Mutating a minibinder against a bacterial HEPN domain-containing protein

The target was a bacterial HEPN domain-containing protein, possibly a single domain of a longer chain.

Target sequence: MDLNDLQNKGFIKPFKASTSQIRDRLNLAKRDIKTAKRLLGSDTDWAFSIAYNAVLQAARALMFAKGYRPATGEGQHIAAVRFAEVILGKELGDEIYIFDKMRSKRHRIIYDVSGSVSSQETKSAFEFAVRFVEIVEKNLSAE

Starting binder: MTFEEFLARNPRAGSLAQELIDAAAEHLAEGEYTPETLESEVEWIVQRFDDAGLDLDDVRRYAREKLREALQ

Predicted starting complex, target first:
């Protein structure tokens, strides 16, 4: 599966992002990493949710850098997962699965009752988020 | 449904929104408060709610109002 397949299936569409738009998304991701780290010891649900946002914003930065955006507002989280699978799947290996799991879990935490995560689960999600943001930043620099 | 109604019906989301607004207001108060930095903080808040089927312009308007109120 390649980017043309994602576009034809309605996940992404062409978009010419400015350098500042790309940088702003990556900066949002880095800020979320710092915020999630501060919350790890005090509020695991919020730390998890903010770590997920870091992953999402980094994936969006990558999407913008490659000349795309999500095709719809409703599908933008799934589009980010699919895009990251196409571009980074080889580098992330089995870790790409974590992105989609975080997406599902975050939705339950914010919008459902009693969906709390353990400290260990949140720490693992945070560590993935740090690595994912670093991988995206490296990818954007190699272009 | 407006974002304010959504938060009233979803207390966990309301708590997270308030924490994000408070953090953003503190950031703006400690740094430069310009239209650009305000909108950057608004976008930071909005990203937390962008898969709930909400009108994101409504979410932006709410966040912007709350930040301006906090910084009066």
């Amino acid at each position: 599966m390649d980017l043309n397949d994602l576009q034809n299936k309605g996940f992404i569409k062409p978009f010419k992002a400015s350098t500042s738009q790309i940088r702003d998304r990556l900066n949002l991701a880095k800020r979320d990493i710092k915020t999630a780290k501060r919350l790890l010891g005090s509020d695991t649900d919020w730390a998890f949710s903010i770590a997920y946002n870091a992953v999402l914003q980094a994936a969006r930065a990558l999407m913008f850098a490659k000349g795309y955006r999500p095709a719809t507002g409703e599908g933008q989280h799934i589009a980010a997962v699919r895009f990251a699978e196409v571009i980074l799947g080889k580098e992330l290996g089995d870790e790409i699965y974590i992105f989609d799991k975080m997406r599902s879990k975050r939705h339950r935490i914010i919008y459902d009752v009693s969906g709390s995560v353990s400290s260990q689960e949140t720490k693992s999600a945070f560590e993935f988020a740090v690595r994912f943001v670093e991988i995206v930043e490296k990818n954007l620099s190699a272009e | 449904m407006t974002f304010e109604e959504f938060l009233a019906r979803n207390p966990r989301a309301g708590s997270l929104a308030q924490e994000l607004i408070d953090a953003a207001a503190e950031h703006l108060a400690e740094g430069e408060y310009t239209p650009e930095t305000l909108e950057s903080e608004v976008e930071w808040i909005v990203q937390r709610f962008d898969d709930a089927g909400l009108d994101l312009d409504d979410v932006r308007r709410y966040a912007r109002e709350k930040l301006r109120e906090a910084l009066q």

Structures and changes in binding were all predicted by computer, and nothing was measured at the bench. The starting design, a helical minibinder of 72 residues, could not be placed on the target with any confidence. Each candidate added mutations to the running best and was compared with it. Because mutations came in pairs, no outcome can be assigned to one alone.

1. Glu41Leu/Phe49Pro changed the binder's third helix and the loop after it, where neither residue had a dependable target partner. The candidate ranked lower than the start. Its placement remained uncertain, so contacts could not explain the result.

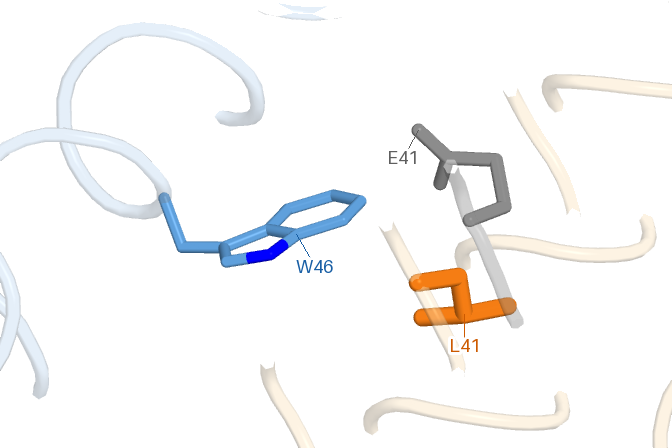
Glu41Leu near target Trp46, with the old binder laid onto the new pose, the old side chain gray, the new one orange and the target blue. In every panel, a dashed line is a polar contact in that particular model; only those that persist from model to model count as bonds in the text.

2. Ala13Leu/Asp51Arg, again made on the start, altered the second helix and the loop after the third, at positions with no established contacts. It underperformed in silico. The larger side chains produced no reliable pose, leaving the cause unclear.

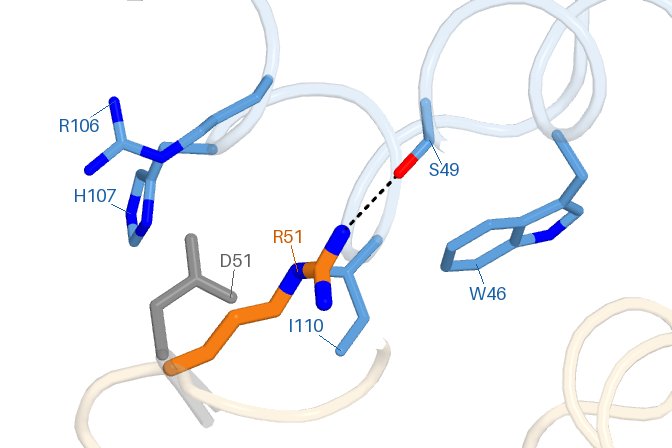
Asp51Arg with target Trp46, Arg106 and Ile110, the old binder laid onto the new pose.

3. His27Asp/Arg48His replaced one residue each in the second and third helices of the still unplaced binder. Predicted affinity increased greatly, and this became the running best. In a now well-defined pose, Asp27 formed salt bridges with target Arg31, Lys34 and Arg38. His48 lay against target Ile50 and Asn53 and hydrogen-bonded to Asp32, with a backbone hydrogen bond involving target Arg106. A carboxylate probably suited the basic patch, while the compact histidine ring could both pack and hydrogen-bond.

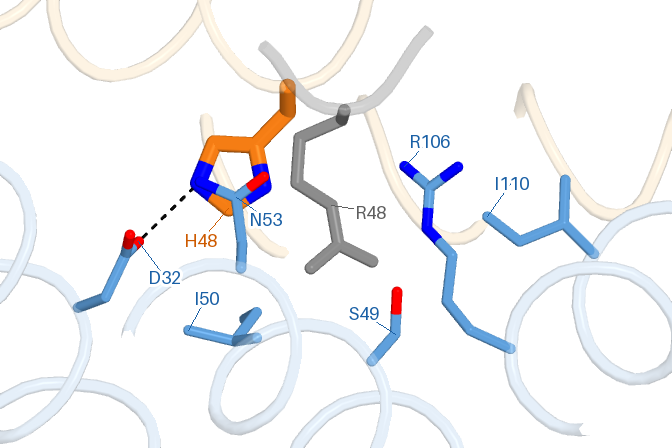
Arg48His with target Asp32, Ile50, Asn53 and Arg106.

4. Trp44Phe/Gln47Asp altered the third helix. Trp44 had rested on target Leu28, Arg31 and Thr35 and hydrogen-bonded to Asp32, while Gln47 had touched Leu28 and hydrogen-bonded to Asn53 and Gln57. The candidate ranked lower. Phe44, lacking the indole NH, lost the bond to Asp32, and both positions lost Leu28. Asp47 traded its hydrogen bonds for a salt bridge with target Arg25. That bridge and new contacts with target Trp46 and Tyr111 apparently did not compensate.

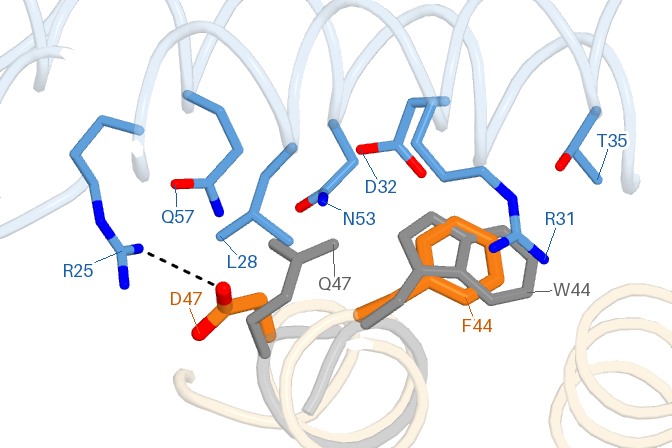
Trp44Phe/Gln47Asp with target Arg25, Leu28, Asp32 and Gln57.

5. Asp27Trp/His48Gln replaced the aspartate at the target's basic patch and the histidine between target Asp32, Ile50 and Asn53. Predicted affinity decreased sharply. The binder no longer had a trustworthy pose, suggesting that its placement depended on the charge, the ring or both.

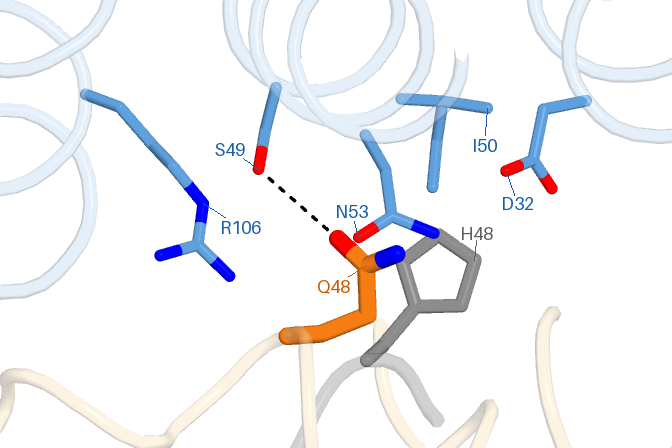
His48Gln with target Asp32, Ile50 and Asn53.

6. Glu19Ala/Asp50Lys changed two acids. Glu19, in the second helix, had touched target Trp46 while lying near the like-charged Asp43, and loop residue Asp50 had paired with target Arg60. The candidate ranked far lower. Ala19 only grazed Trp46, and Lys50 lost the salt bridge and sat near target Arg25. Reduced packing and a new repulsion probably outweighed any relief near Asp43.

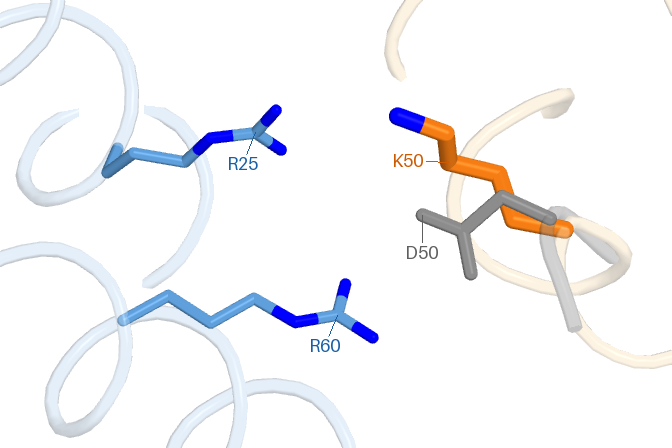
Asp50Lys with target Arg25 and Arg60.

7. Ala13Ser/Glu26Val fell in the second helix, where Ala13 had brushed target Ile110 and Tyr111 and Glu26 had formed a salt bridge with Arg38. It underperformed badly in silico. Ser13 kept the same faint contacts, but Val26 found no lasting partner, making the lost bridge the likelier cause.

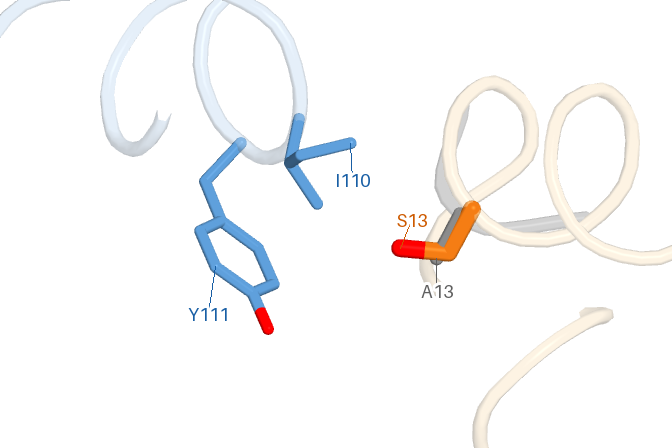
Ala13Ser with target Ile110 and Tyr111.

8. Asn10Asp/Ala23Arg changed a loop residue that leaned on target Tyr111 and a second-helix alanine just within reach of target Arg31, Thr35 and Arg38. Predicted affinity decreased steeply. Asp10 only skimmed Ile110 and Tyr111. Arg23 reached Thr35 but brought positive charge close to Arg38, and that repulsion plausibly added to the cost of looser packing.

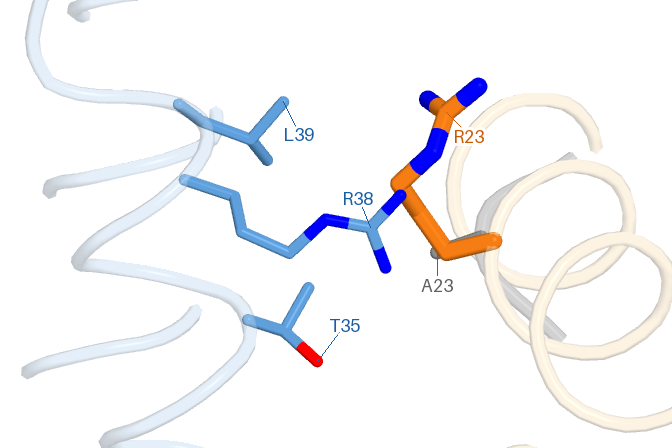
Ala23Arg with target Thr35, Arg38 and Leu39.

9. Glu26Asp/His48Phe shortened the acid paired with target Arg38 and replaced the ring bonded to target Asp32. The candidate ranked far below the running best. Asp26 kept the charge but made no persistent contact, presumably for lack of reach. Phe48 retained the packing and the backbone bond with target Arg106, but could not hydrogen-bond to Asp32. Similar charge and shape seemed insufficient, even with binder Arg12 newly touching target Ile109.

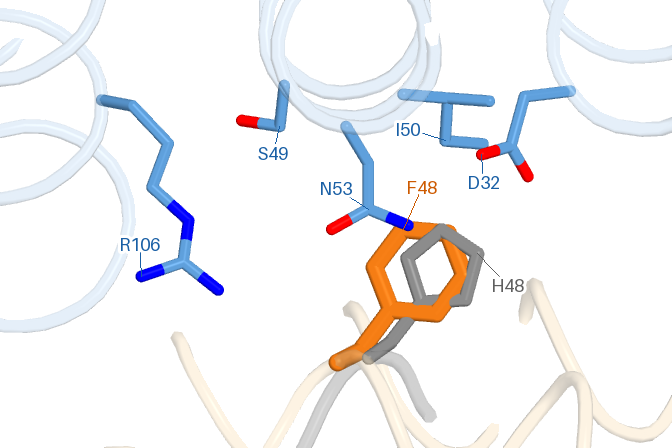
His48Phe with target Asp32, Ile50, Asn53 and Arg106.

10. Arg12Ile/Gln47Asp replaced the glutamine bonded to target Asn53 and Gln57 along with a second-helix arginine. Arg12 had paired with target Asp45, lain along Trp46 and Val113, and hydrogen-bonded to the Ile109 backbone. Predicted affinity decreased greatly. Ile12 touched only target Ile110, and Asp47 again turned to Arg25. The binder gained contacts with target Tyr111, but Asp27 lost Arg38 and His48 lost Ile50. A short hydrocarbon probably could not replace arginine's combination of reach, charge and hydrogen bonding.

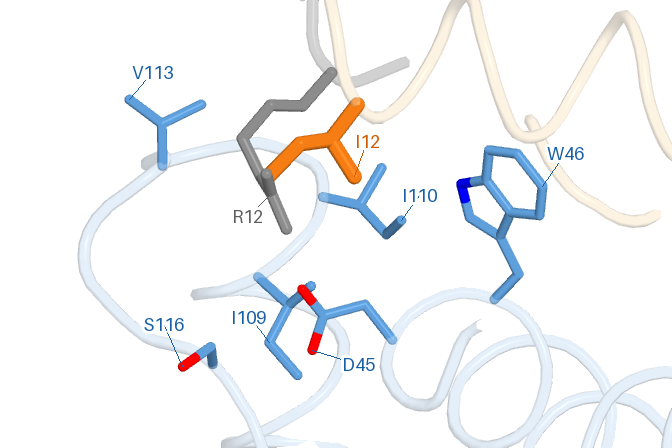
Arg12Ile with target Asp45, Trp46, Ile109, Ile110 and Val113.

11. Arg12Glu/Glu26Lys reversed the binder charges that paired with target Asp45 and Arg38. It underperformed by a wide margin in silico. Glu12 touched target Trp46 and Ile110 without a salt bridge, and Lys26 faced the like-charged Arg38. Swapping the charges preserved the binder's net charge, so their local partners were probably what mattered.

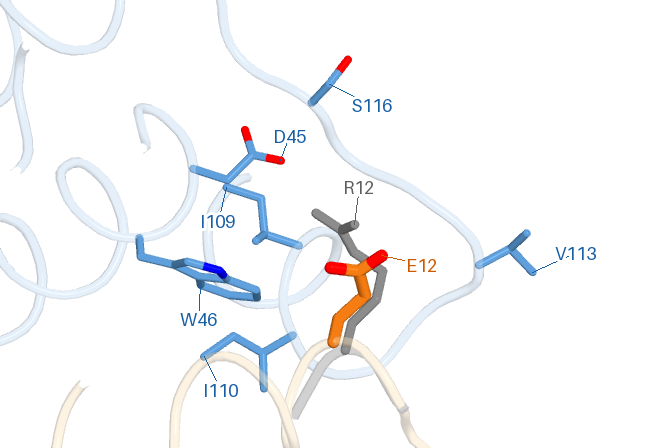
Arg12Glu with target Asp45, Trp46 and Ile110.

12. Leu16Ile/Glu26Ser changed a second-helix leucine nestled among target Trp46, Ile50 and Ile110, plus the glutamate paired with Arg38. The candidate ranked much lower. Ile16, which branches closer to the backbone, no longer reached Ile50, and Ser26 had no stable partner. Binder Asp27 also lost Lys34 and Arg38, and His48 lost Ile50, suggesting a broader loosening of the interface.

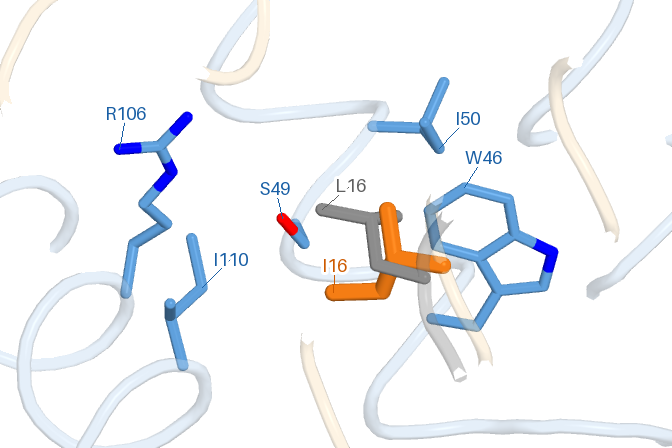
Leu16Ile with target Trp46, Ile50 and Ile110.

13. Arg12Glu/Asp27Ser altered the residues that formed salt bridges with target Asp45 and with the Arg31, Lys34 and Arg38 patch. Predicted affinity decreased markedly. Glu12 lay against target Trp46, Ile110 and Val113, while Ser27 merely grazed Arg31. That packing and a new hydrogen bond from binder Asp51 to target Tyr111 were apparently poor substitutes for the ion pairs.

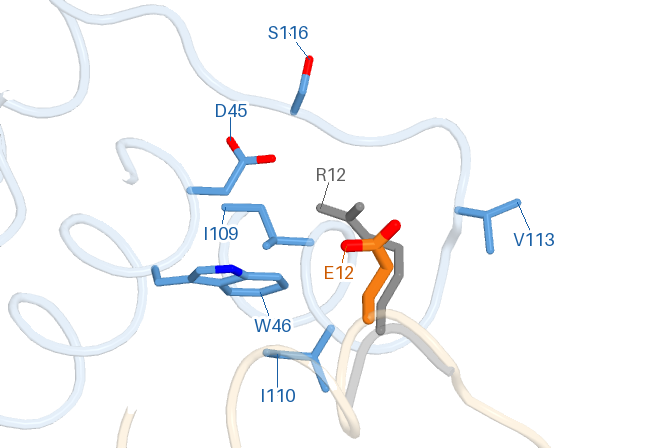
Arg12Glu with target Asp45, Trp46, Ile110 and Val113.

14. Leu16Ile/Asp27Asn changed the leucine amid target Trp46, Ile50 and Ile110 and neutralized the aspartate at the basic patch. It ranked far lower. Ile16 again missed Ile50, and Asn27 scarcely reached target Arg31. Binder Arg12 also lost Trp46, and His48 its bond to Asp32. Asparagine is about the size of aspartate, so the vanished salt bridges pointed to a need for the charge itself.

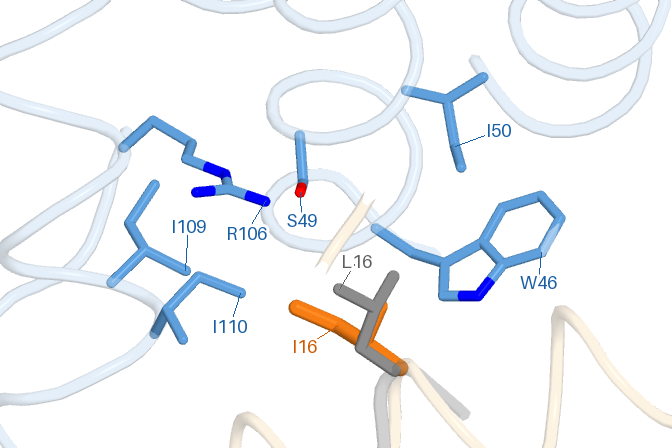
Leu16Ile with target Trp46, Ile50, Arg106 and Ile110.

15. Ser15Gly/Ala23Val changed the second helix, where Ser15 had touched target Trp46 and Ala23 had lightly brushed Arg31, Thr35 and Arg38. The candidate outperformed the running best in silico and replaced it. Val23 settled against Thr35, plausibly filling space without the repulsion that arginine had brought. Gly15 made only faint contact with Trp46, and binder Asp27 lost its bridge to target Lys34, so the contacts explained the gain only in part.

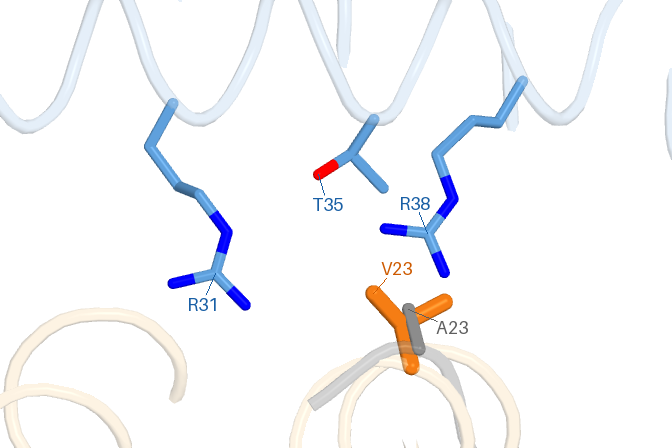
Ala23Val with target Arg31, Thr35 and Arg38.

16. Arg12Leu/Ala24Ile was made on this new running best. Here Arg12 had paired with target Asp45, touched Trp46, Ile110 and Val113, and hydrogen-bonded to the backbones of Ile109 and Gly115. Ala24, in the same helix, had just reached target Arg31. Predicted affinity decreased sharply. Leu12 made a backbone hydrogen bond with Trp46 and touched Ile109, while Ile24 added no real contact. Losing arginine's network was the likely cause, as with the other replacements there.

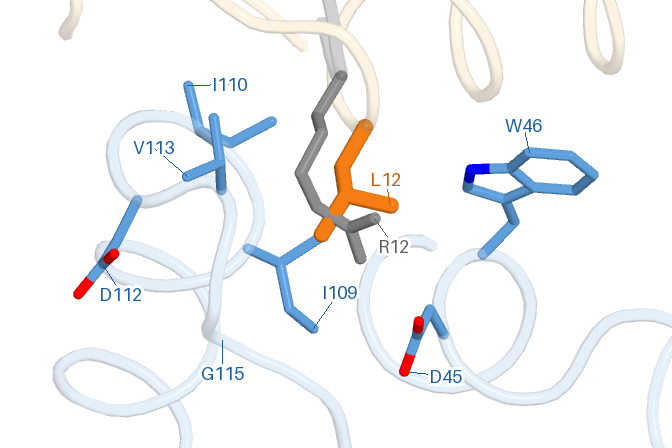
Arg12Leu with target Asp45, Trp46, Ile109 and Gly115.

17. Glu19Val/Gln47Thr changed the second and third helices. Glu19 had lain on target Leu39 and Trp46, close to the acidic Asp43, and Gln47 had by now kept only its packing against target Leu28 and Gln57. The candidate ranked higher and became the running best. Val19 shed the charge yet, unlike alanine, preserved the packing. Thr47, unlike aspartate, retained Leu28 as well as Gln57 and hydrogen-bonded to target Asn53. Binder His48 also gained a bond to Asn53, while Arg12 lost its bond to Gly115. Less repulsion and better polar pairing may both have helped.

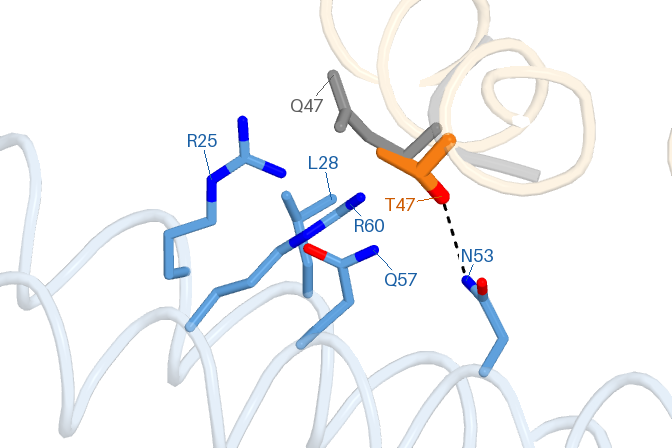
Gln47Thr with target Leu28, Asn53 and Gln57.

The best design overall carried Ser15Gly/Glu19Val/Ala23Val/His27Asp/Gln47Thr/Arg48His. It ranked far higher than the start and had a confidently predicted interface.

Final binder: MTFEEFLARNPRAGGLAQVLIDVAAEDLAEGEYTPETLESEVEWIVTHFDDAGLDLDDVRRYAREKLREALQ

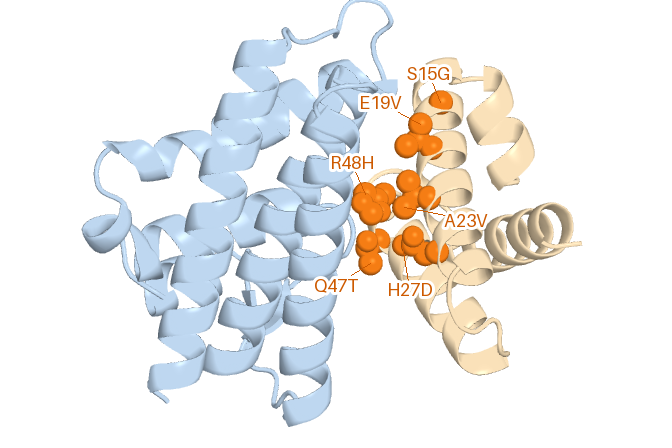
The whole final complex, with the target pale blue, the binder pale orange and side chains that differ from the start as orange spheres.

Against this target, the predictions favored locally matched charges. On the binder's second helix, that meant Glu26 and Asp27 facing the target's Arg31 and Arg38 patch, and Arg12 reaching target Asp45 and the Ile109 backbone. Binder Glu41, Asp50 and Asp51 added salt bridges to target Arg31, Arg60 and Arg106, respectively.

Between the charges, the predictions favored uncharged packing: binder Leu16 among target Trp46, Ile50 and Ile110, Val19 on Leu39 and Trp46, and Val23 on Thr35. Binder Phe6 and Leu20, never varied, covered target Tyr111 and Ile50. On the third helix, the preferred side chains both packed and hydrogen-bonded, with Trp44 and His48 engaging target Asp32, and Thr47 and His48 engaging Asn53.

With the caution that every mutation was tested in a pair, the predictions argued against replacing binder Arg12, neutralizing positions 26 or 27, or putting positive charge at 23, 26 or 50. They also disfavored look-alike swaps that gave up reach or a hydrogen bond, such as Glu26Asp, Leu16Ile, Trp44Phe and His48Phe.